User: The target is the bacterial cobaltochelatase CobN, or possibly one domain of it: MLKIVAIVWQSYYNMLLKASKDIKDFSVKVYSVRALENERQKLEDALKELDDADIVFFYRSNESVWEEIERKVKEGGIKGKIVCLGHDPSYWTLSNWSRTLGSL

The starting binder is a nanobody, numbered sequentially along its chain: DVQLVESGGGLVQAGGSLGLSCAASGTTSGFVIMGWYRQAPGKQREMVATSITDGITYYADSAKGRFTISRDNAKNTVYLQMNSLKPEDTAVYYCNYLLLTPNPQFERYWGQGTQVTVSS

Computed backbone of the complex, before any changes:
């Protein structure tokens, strides 16, 4: 079963969580970055979930906890595809796949 | 919006081959997971093959070694080559796109299906 782990800015958490409940043929886990900032155990659990994810989906924001999440990614232990988005295009460079607008 | 159109279905004898294709109309933005599902009469829809990017594919056990998924990202098209077909492969085959969009959102699209019939 494909595993998707998403860590997103709080403003999108509920919408994505609701959408994920309709995707029953994949394992989809959605985390709010605000919750991870406030709950150390939940952050540790989320970082551990990244290790065996097939797809990691980030919507990066400006919380300092993102620095720790990015360190986990840069350690090179994540085998899946990383899609990192956000309102600042400089965040997108964490992605590990090539894309152009209008093609994939 | 994205609309998906399957083609390539039909009637084939056991042991034969068919190639399916599914083209998306409209613009896809973000990360696209492309897949093939099938539904036989009286059964639930099941995954047959899934493509994540150019080189990462997953197959149901019933499809391994016989079916090959491929994709052409420039044409926004996914293919399923089906070889060594068996009567048990008789089903309506659906393509599916799951988009992880930059909005962000999870968006799922289904084709209308194409009938594959394998005669014994």
């Amino acid at each position: 079963m494909l595993k998707i782990v998403a860590i997103v800015w709080q403003s999108y958490y509920n919408m994505l969580l609701k959408a994920s409940k309709d995707i029953k043929d994949f394992s989809v886990k959605v985390y709010s970055v605000r919750a991870l900032e406030n709950e150390r155990q939940k952050l540790e659990d989320a970082l551990k979930e990244l290790d065996d994810a097939d797809i990691v989906f980030f919507y990066r924001s400006n919380e300092s906890v993102w620095e720790e999440i990015e360190r986990k990614v840069k350690e090179g232990g994540i085998k899946g595809k990383i899609v990192c988005l956000g309102h600042d295009p400089s965040y997108w460079t964490l992605s590990n796949w090539s894309r152009t607008l209008g093609s994939l | 919006d994205v609309q998906l159109v399957e083609s390539g279905g039909g009637l084939v004898q056991a042991g034969g081959s068919l190639g399916l294709s599914c083209a998306a109309s409209g613009t896809t933005s973000g990360f696209v997971i492309m897949g093939w599902y099938r539904q036989a009469p009286g059964k639930q829809r099941e995954m047959v093959a899934t493509s994540i990017t150019d080189g990462i594919t997953y197959y149901a056990d019933s499809a391994k070694g016989r079916f090959t998924i491929s994709r052409d990202n420039a044409k926004n098209t996914v293919y399923l080559q089906m070889n060594s077909l068996k009567p048990e492969d008789t089903a309506v085959y659906y393509c599916n796109y799951l988009l992880l969009t930059p909005n962000p959102q999870f968006e799922r699209y289904w084709g209308q299906g194409t009938q594959v019939t394998v005669s014994s």

Expert: All the structures and binding effects here are computed predictions, not laboratory measurements.

User: I only have budget for variants that improve binding. Does Pro104 to Tyr in the binder qualify?

Expert: It doesn't; predicted binding falls sharply. Pro104, in CDR3, nestles among the target's Tyr12, Leu16, Phe57 and Tyr59. With tyrosine, no reliable complex emerges. The site may suit a compact ring that also stiffens the loop.

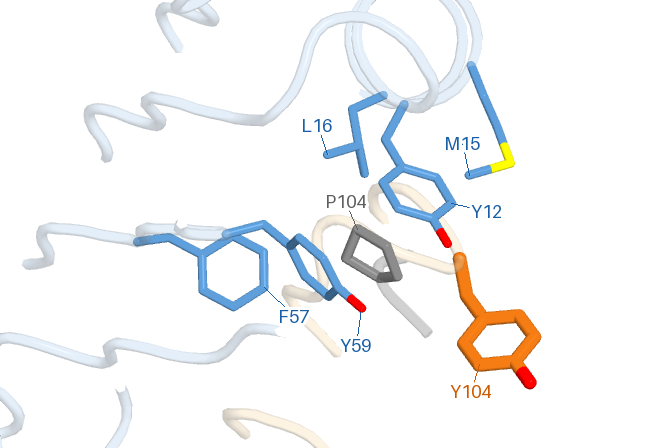
Pro104 to Tyr, overlaid on the earlier pose near target Tyr12, Leu16, Phe57 and Tyr59, with the old side chain gray, the new one orange and target residues blue. Each close-up shows one of several predicted models, with close polar atoms joined by dashes; the text follows the consensus of the predictions, so the two can differ.

User: Sort Pro102 to Val with Pro104 to Phe into one of three bins: stronger binder, weaker binder, or no change.

Expert: Weaker binder, as modelled. In CDR3, Pro102 only grazes target Tyr59 and Leu85, while valine reaches target Leu104. Phe104 keeps the proline's partners except Phe57. The binder shifts, its Gln105 leaving target Met15 and its Phe106 leaving Val28. Either edit could be responsible.

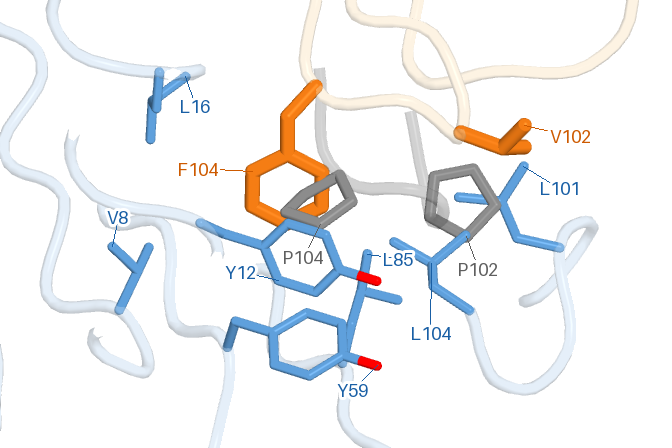
Pro102 to Val and Pro104 to Phe, with target Tyr12, Leu16, Tyr59, Leu85 and Leu104.

User: Should the combination of Gly30 to Arg, Pro102 to Asn and Arg108 to Gly be avoided?

Expert: Yes, predicted binding drops steeply, and the binder's placement becomes uncertain. Gly30 in CDR1 and Pro102 sit at the fringe of the interface, but Arg108 in CDR3 forms a salt bridge with target Asp25. Glycine cannot supply that charge, which is a plausible cost, though the edits aren't separated.

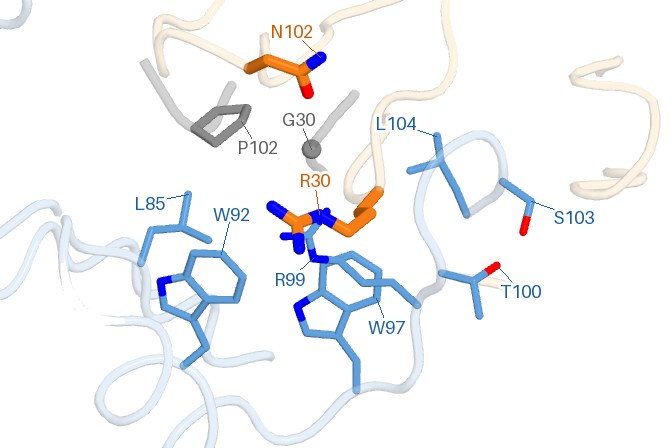
Gly30 to Arg and Pro102 to Asn, overlaid on the earlier pose near target Leu85, Trp97 and Leu104.

User: Should Ile33 to Phe be considered a gain-of-binding variant?

Expert: No, it is predicted to lose binding. Ile33 in CDR1 rests against target Phe26 and Ile55. Phenylalanine keeps these and adds Leu2 and Ile4, but the binder moves, bringing CDR2 against target Trp97. The larger ring may gain its contacts at the expense of the overall fit.

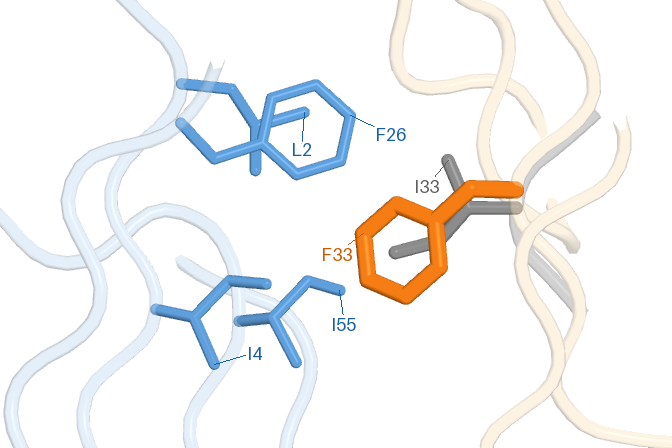
Ile33 to Phe, with target Leu2, Ile4, Phe26 and Ile55.

User: Does a variant with Phe31 to Val, Pro102 to Phe and Phe106 to Val earn a place in my budget?

Expert: It doesn't; computed binding goes far down, with no dependable pose. Phe31 in CDR1 lies against target Ile55, Lys81, Val83 and Trp97. Phe106 fills a largely hydrophobic site lined by target Leu16, Ala19, Ser20, Ile23, Val28 and Phe57. Valines probably underfill both sites, although the new bulk at 102 could also contribute.

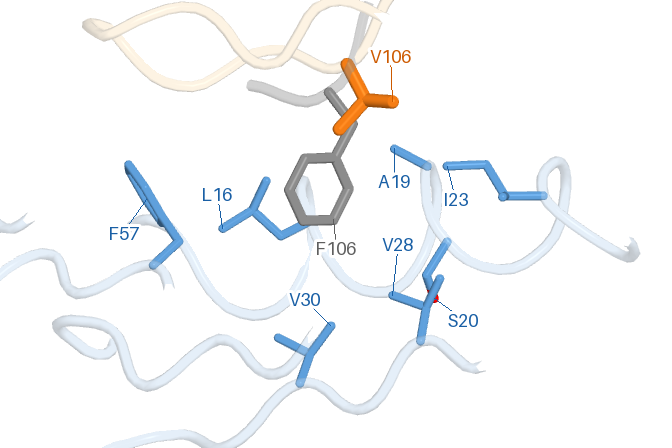
Phe106 to Val, with target Leu16, Ala19, Ile23, Val28 and Phe57.

User: Which bin does Ile52 to Arg belong in: stronger, weaker or unchanged?

Expert: Much weaker, by prediction, and the complex cannot be modelled with confidence. Ile52 in CDR2 contacts target Leu2 and Ile55. A long, charged side chain probably suits that greasy patch poorly, especially with the target's positive Lys81 nearby.

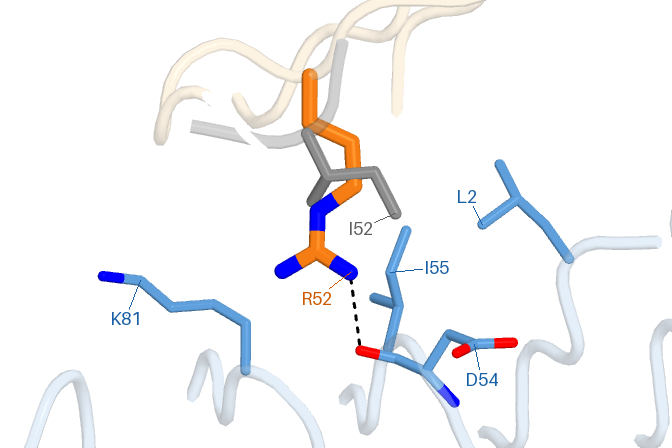
Ile52 to Arg, with target Leu2, Asp54, Ile55 and Lys81.

User: Should Thr101 to Val be avoided?

Expert: Yes, predicted binding drops. Thr101 in CDR3 just brushes target Phe57 and Leu85. Valine replaces its hydroxyl with a methyl group and meets target Leu104. The contacts don't explain the loss.

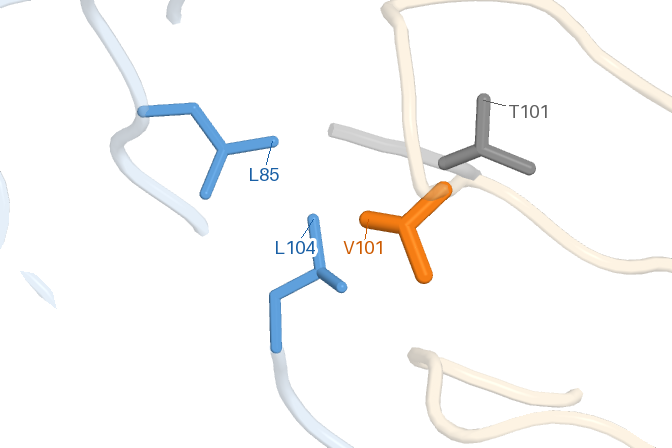
Thr101 to Val, with target Leu85 and Leu104.

User: Does Tyr58 to Met count as a gain-of-binding variant?

Expert: No, the prediction is a large loss, with no trustworthy pose. Tyr58 in CDR2 leans on target Leu2 and hydrogen-bonds to target Asp54. Methionine has neither the flat ring nor the hydroxyl, and either absence could matter.

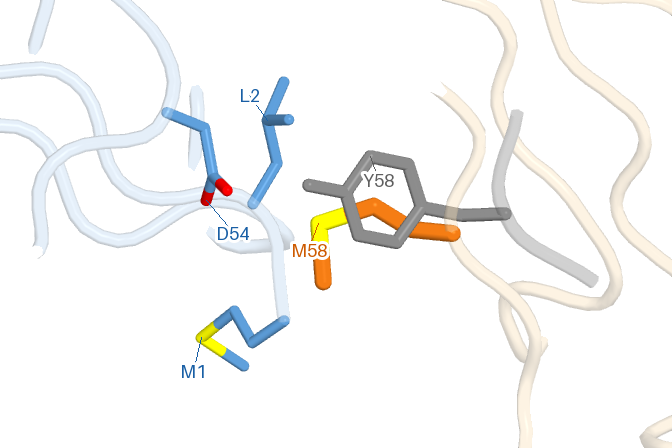
Tyr58 to Met, with target Met1, Leu2 and Asp54.

User: Would Ile52 to Arg together with Arg108 to Pro qualify for my budget?

Expert: It wouldn't; modelled binding falls heavily and the placement is again unresolved. Proline cannot keep the salt bridge to target Asp25. However, Arg52 alone already brings a large predicted loss, so this says little about position 108.

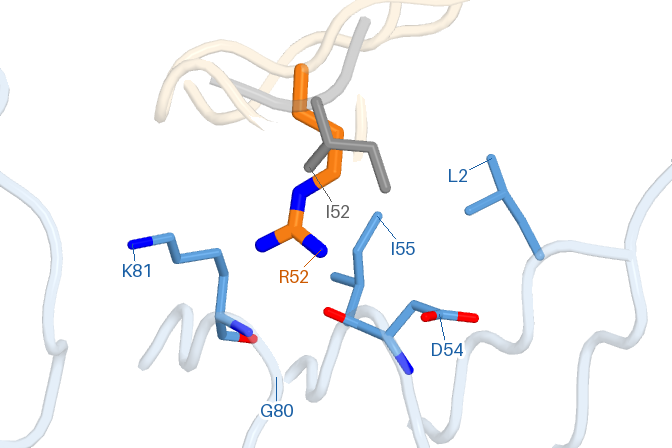
Ile52 to Arg, overlaid on the earlier pose near target Leu2, Asp54, Ile55 and Lys81.

User: Sort Pro104 to Phe on its own: stronger binder, weaker binder, or no change?

Expert: Weaker binder, in the prediction. Phenylalanine touches the same target residues as proline, yet the binder shifts. Its Ile52 meets target Trp97, while Gln105 loses Met15 and Phe106 loses Val28. Those losses also appear when Val102 is present, so Phe104 seems sufficient to cause them. As with tyrosine, a large ring appears to fit less well than proline.

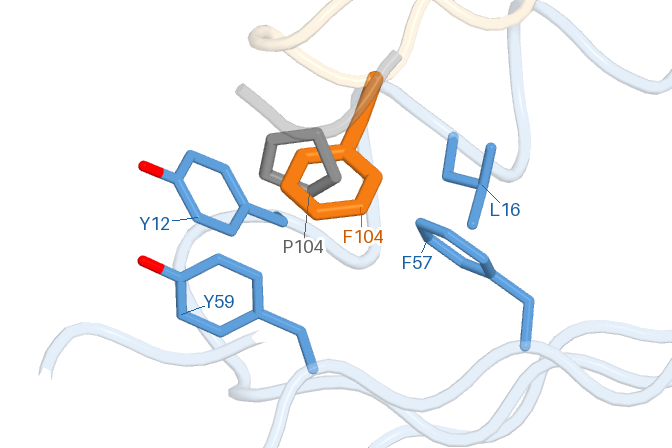
Pro104 to Phe, with target Tyr12, Leu16, Phe57 and Tyr59.

User: Should Thr53 to Asp be avoided?

Expert: No, it boosts predicted binding. Thr53 in CDR2 simply rests against target Lys81. Aspartate keeps that contact, adds a salt bridge to the lysine, and hydrogen-bonds to target Trp97 and Ser98, including the serine's backbone. A short carboxylate seems well matched to this positive charge and these hydrogen-bond donors. The variant replaces the starting sequence as the best design so far.

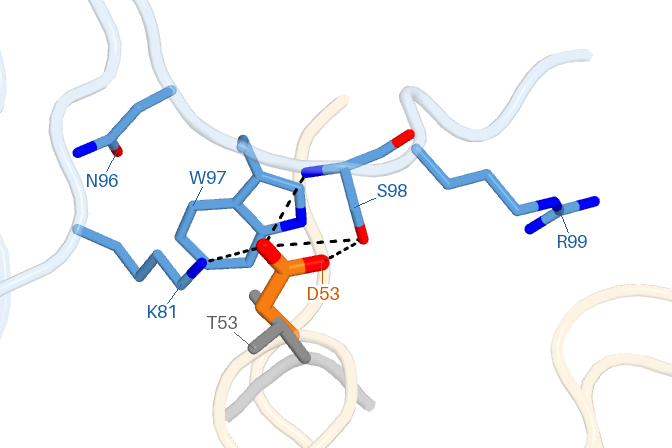
Thr53 to Asp, with target Lys81, Trp97 and Ser98.

User: On that background, is binder Asp54 to Glu with Gln105 to Asn a gain-of-binding variant?

Expert: Yes, it is predicted to gain binding. The binder's Asp54 in CDR2 hydrogen-bonds to target Ser98, whereas glutamate finds no lasting partner. Gln105 lies against target Met15, which the shorter asparagine only skims. Elsewhere, binder Ile33 gains target Trp97 and Phe106 gains Ile4, while Pro104 loses Leu16. The edited residues' contacts don't explain the gain, and neither edit can be credited alone. Both join Asp53 in the best design so far.

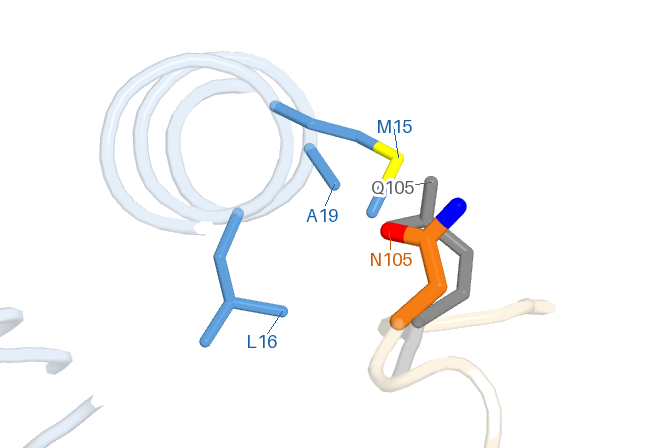
Gln105 to Asn, with target Met15, Leu16 and Ala19.

User: Can my budget justify Leu98 to Asn with Pro102 to Tyr?

Expert: It can't; expected binding goes down a long way. Leu98 in CDR3 covers target Ile23 and Phe26, and asparagine retains only Phe26. Tyr102 settles against target Leu85, but the binder moves, its Thr50 losing target Leu2 and its Ile33 and Ile52 losing Trp97. A polar amide on a hydrophobic patch may be the problem, though the tyrosine could share the blame.

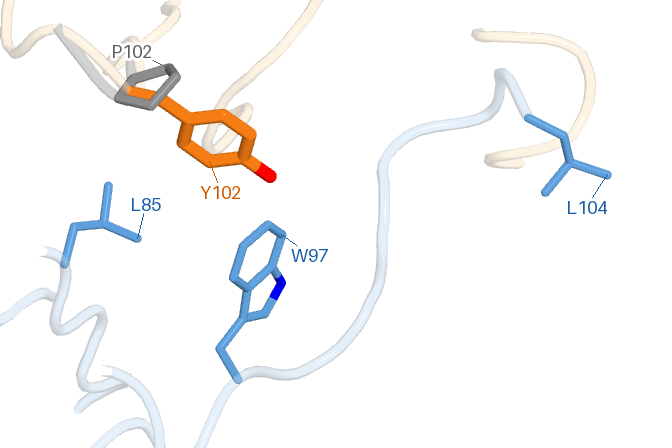
Pro102 to Tyr, with target Leu85, Trp97 and Leu104.

User: Where does Ile52 to Ser fall: stronger, weaker or no change?

Expert: Far weaker, as computed. In the best design so far, Ile52 contacts target Ile55, Lys81 and Trp97. Serine holds none of them steadily. The pose changes, and binder Thr50 loses target Leu2 while Asp53 no longer lies snugly against Lys81. Together with the arginine result, this suggests that position 52 needs hydrophobic bulk.

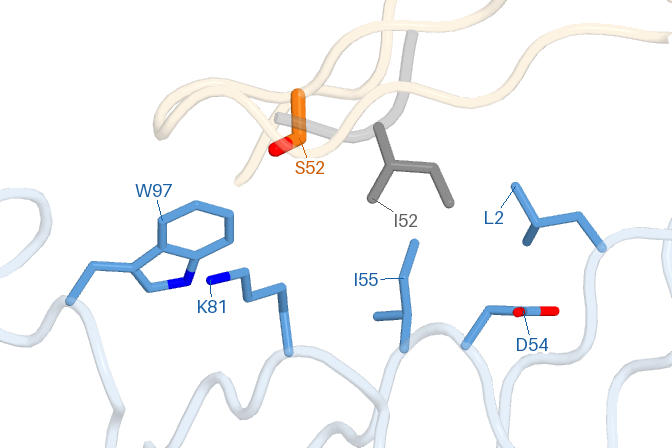
Ile52 to Ser, with target Leu2, Ile55, Lys81 and Trp97.

User: Should Thr28 to Ile be avoided?

Expert: Not necessarily; it's predicted to be about neutral. Thr28 in CDR1 grazes target Leu101, Gly102 and Ser103, and isoleucine grazes Arg99 instead. Binder Phe31 picks up target Ile55 and Lys81, while Ile33 and Ile52 lose Trp97. Position 28 seems too peripheral to matter much, and the edit isn't carried forward.

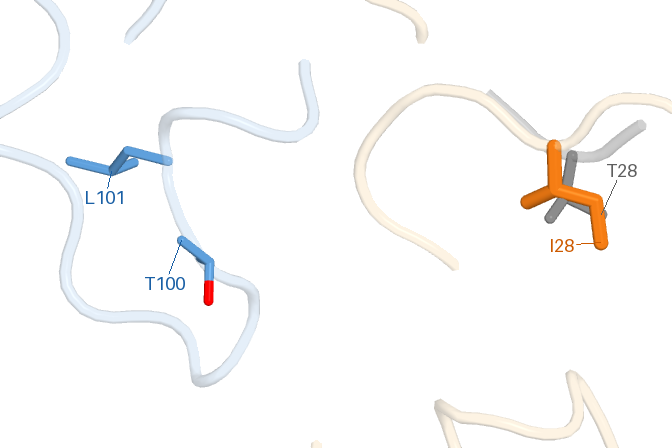
Thr28 to Ile, with target Thr100 and Leu101.

User: Should Phe31 to Leu, Ile33 to Val and Asn105 to Asp together be considered a gain-of-binding variant?

Expert: No, they lose a great deal of predicted binding. Leu31 preserves contact with target Val83 and Trp97, but Val33 barely reaches Ile55 and Trp97, which isoleucine contacts well. Asp105 sits loosely near target Leu16 and Ala19, and binder Phe106 loses Ile4. Thinner CDR1 packing or a charge beside nonpolar residues could each be costly.

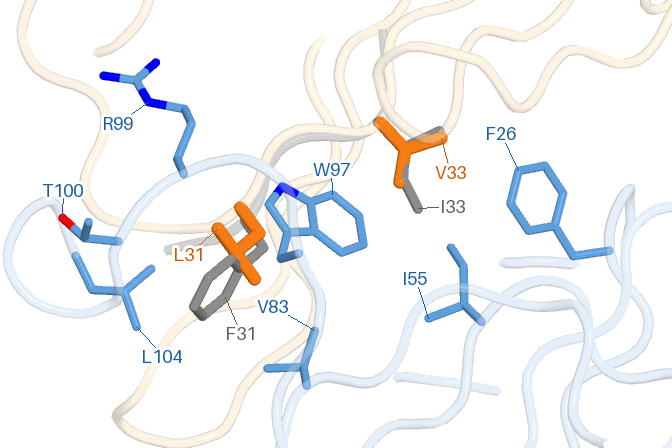
Phe31 to Leu and Ile33 to Val, with target Phe26, Ile55, Val83 and Trp97.

User: Does Thr28 to Ile with Ile33 to Leu qualify for the budget?

Expert: It doesn't; modelled binding is essentially flat. Ile28 again just brushes target Arg99. Leu33 keeps target Ile55 and trades Trp97 for Leu2 and Phe26. Since Ile28 alone is about neutral, leucine appears to be tolerated at 33, probably because it matches isoleucine in size. Neither edit is kept.

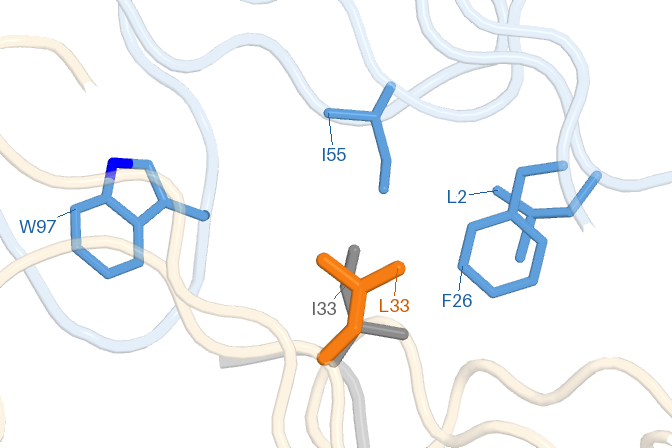
Ile33 to Leu, with target Leu2, Phe26, Ile55 and Trp97.

User: Sort Gly55 to Asp, Pro102 to Glu and Asn103 to Pro, made together, into one of the three bins.

Expert: Stronger binder, by prediction. Gly55 in CDR2 has no steady partner, whereas aspartate forms another salt bridge to target Lys81. In CDR3, Glu102 turns a glancing contact with target Tyr59 into packing and a hydrogen bond. Pro103 rests against target Tyr12, which asparagine only skims, and may stiffen the loop. Binder Phe31 also gains Lys81, while Ile33 and Ile52 lose Trp97. Each edit could help, but none is isolated, and all are carried forward.

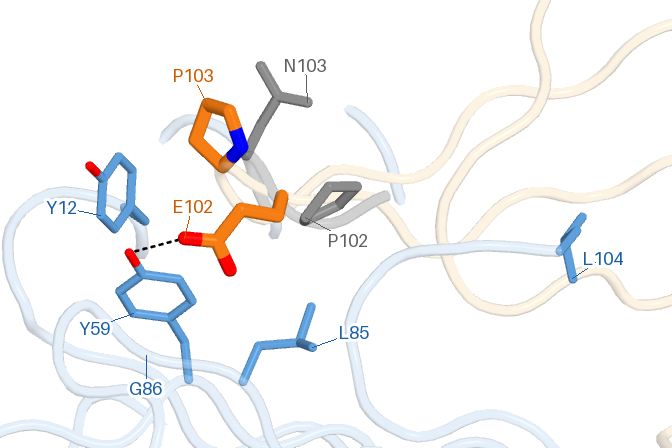
Pro102 to Glu and Asn103 to Pro, with target Tyr12, Tyr59 and Leu85.

User: Which design is best overall?

Expert: That last variant, which has a confidently modelled interface and far better predicted binding than the start. It carries Thr53 to Asp, Asp54 to Glu, Gly55 to Asp, Pro102 to Glu, Asn103 to Pro and Gln105 to Asn.

Its sequence is: DVQLVESGGGLVQAGGSLGLSCAASGTTSGFVIMGWYRQAPGKQREMVATSIDEDITYYADSAKGRFTISRDNAKNTVYLQMNSLKPEDTAVYYCNYLLLTEPPNFERYWGQGTQVTVSS

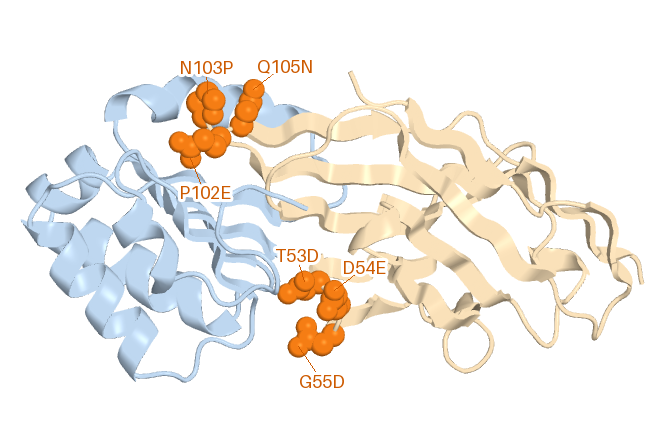
The whole final complex, with the target pale blue, the binder pale orange and side chains that differ from the start as orange spheres.

User: What does this target want from a binder?

Expert: The predictions favor a hydrophobic core with charged partners around it. In CDR3, Phe106 fills the site around target Leu16, Ile23 and Phe57, flanked by Leu98, Leu100 and a compact Pro104. In CDR1 and CDR2, they favor an aromatic at 31, isoleucine or leucine at 33, isoleucine at 52 and tyrosine at 58, together covering target Leu2, Phe26, Ile55 and Val83.

Around that core, the clearest single gain is Asp53 facing target Lys81 and Ser98. Asp55, Glu102 and Pro103 are supported only as a group, and Glu54 and Asn105 only as a pair. Binder Tyr37 and Arg108 hold target Asp25, though neither is tested alone.

The predictions argue against large aromatics at 33 or 104, arginine or serine at 52, methionine at 58 and valine at 101. Variants that shrink several core side chains at once also fare poorly, and extra contacts are no guarantee of a predicted gain when they come with a displaced binder.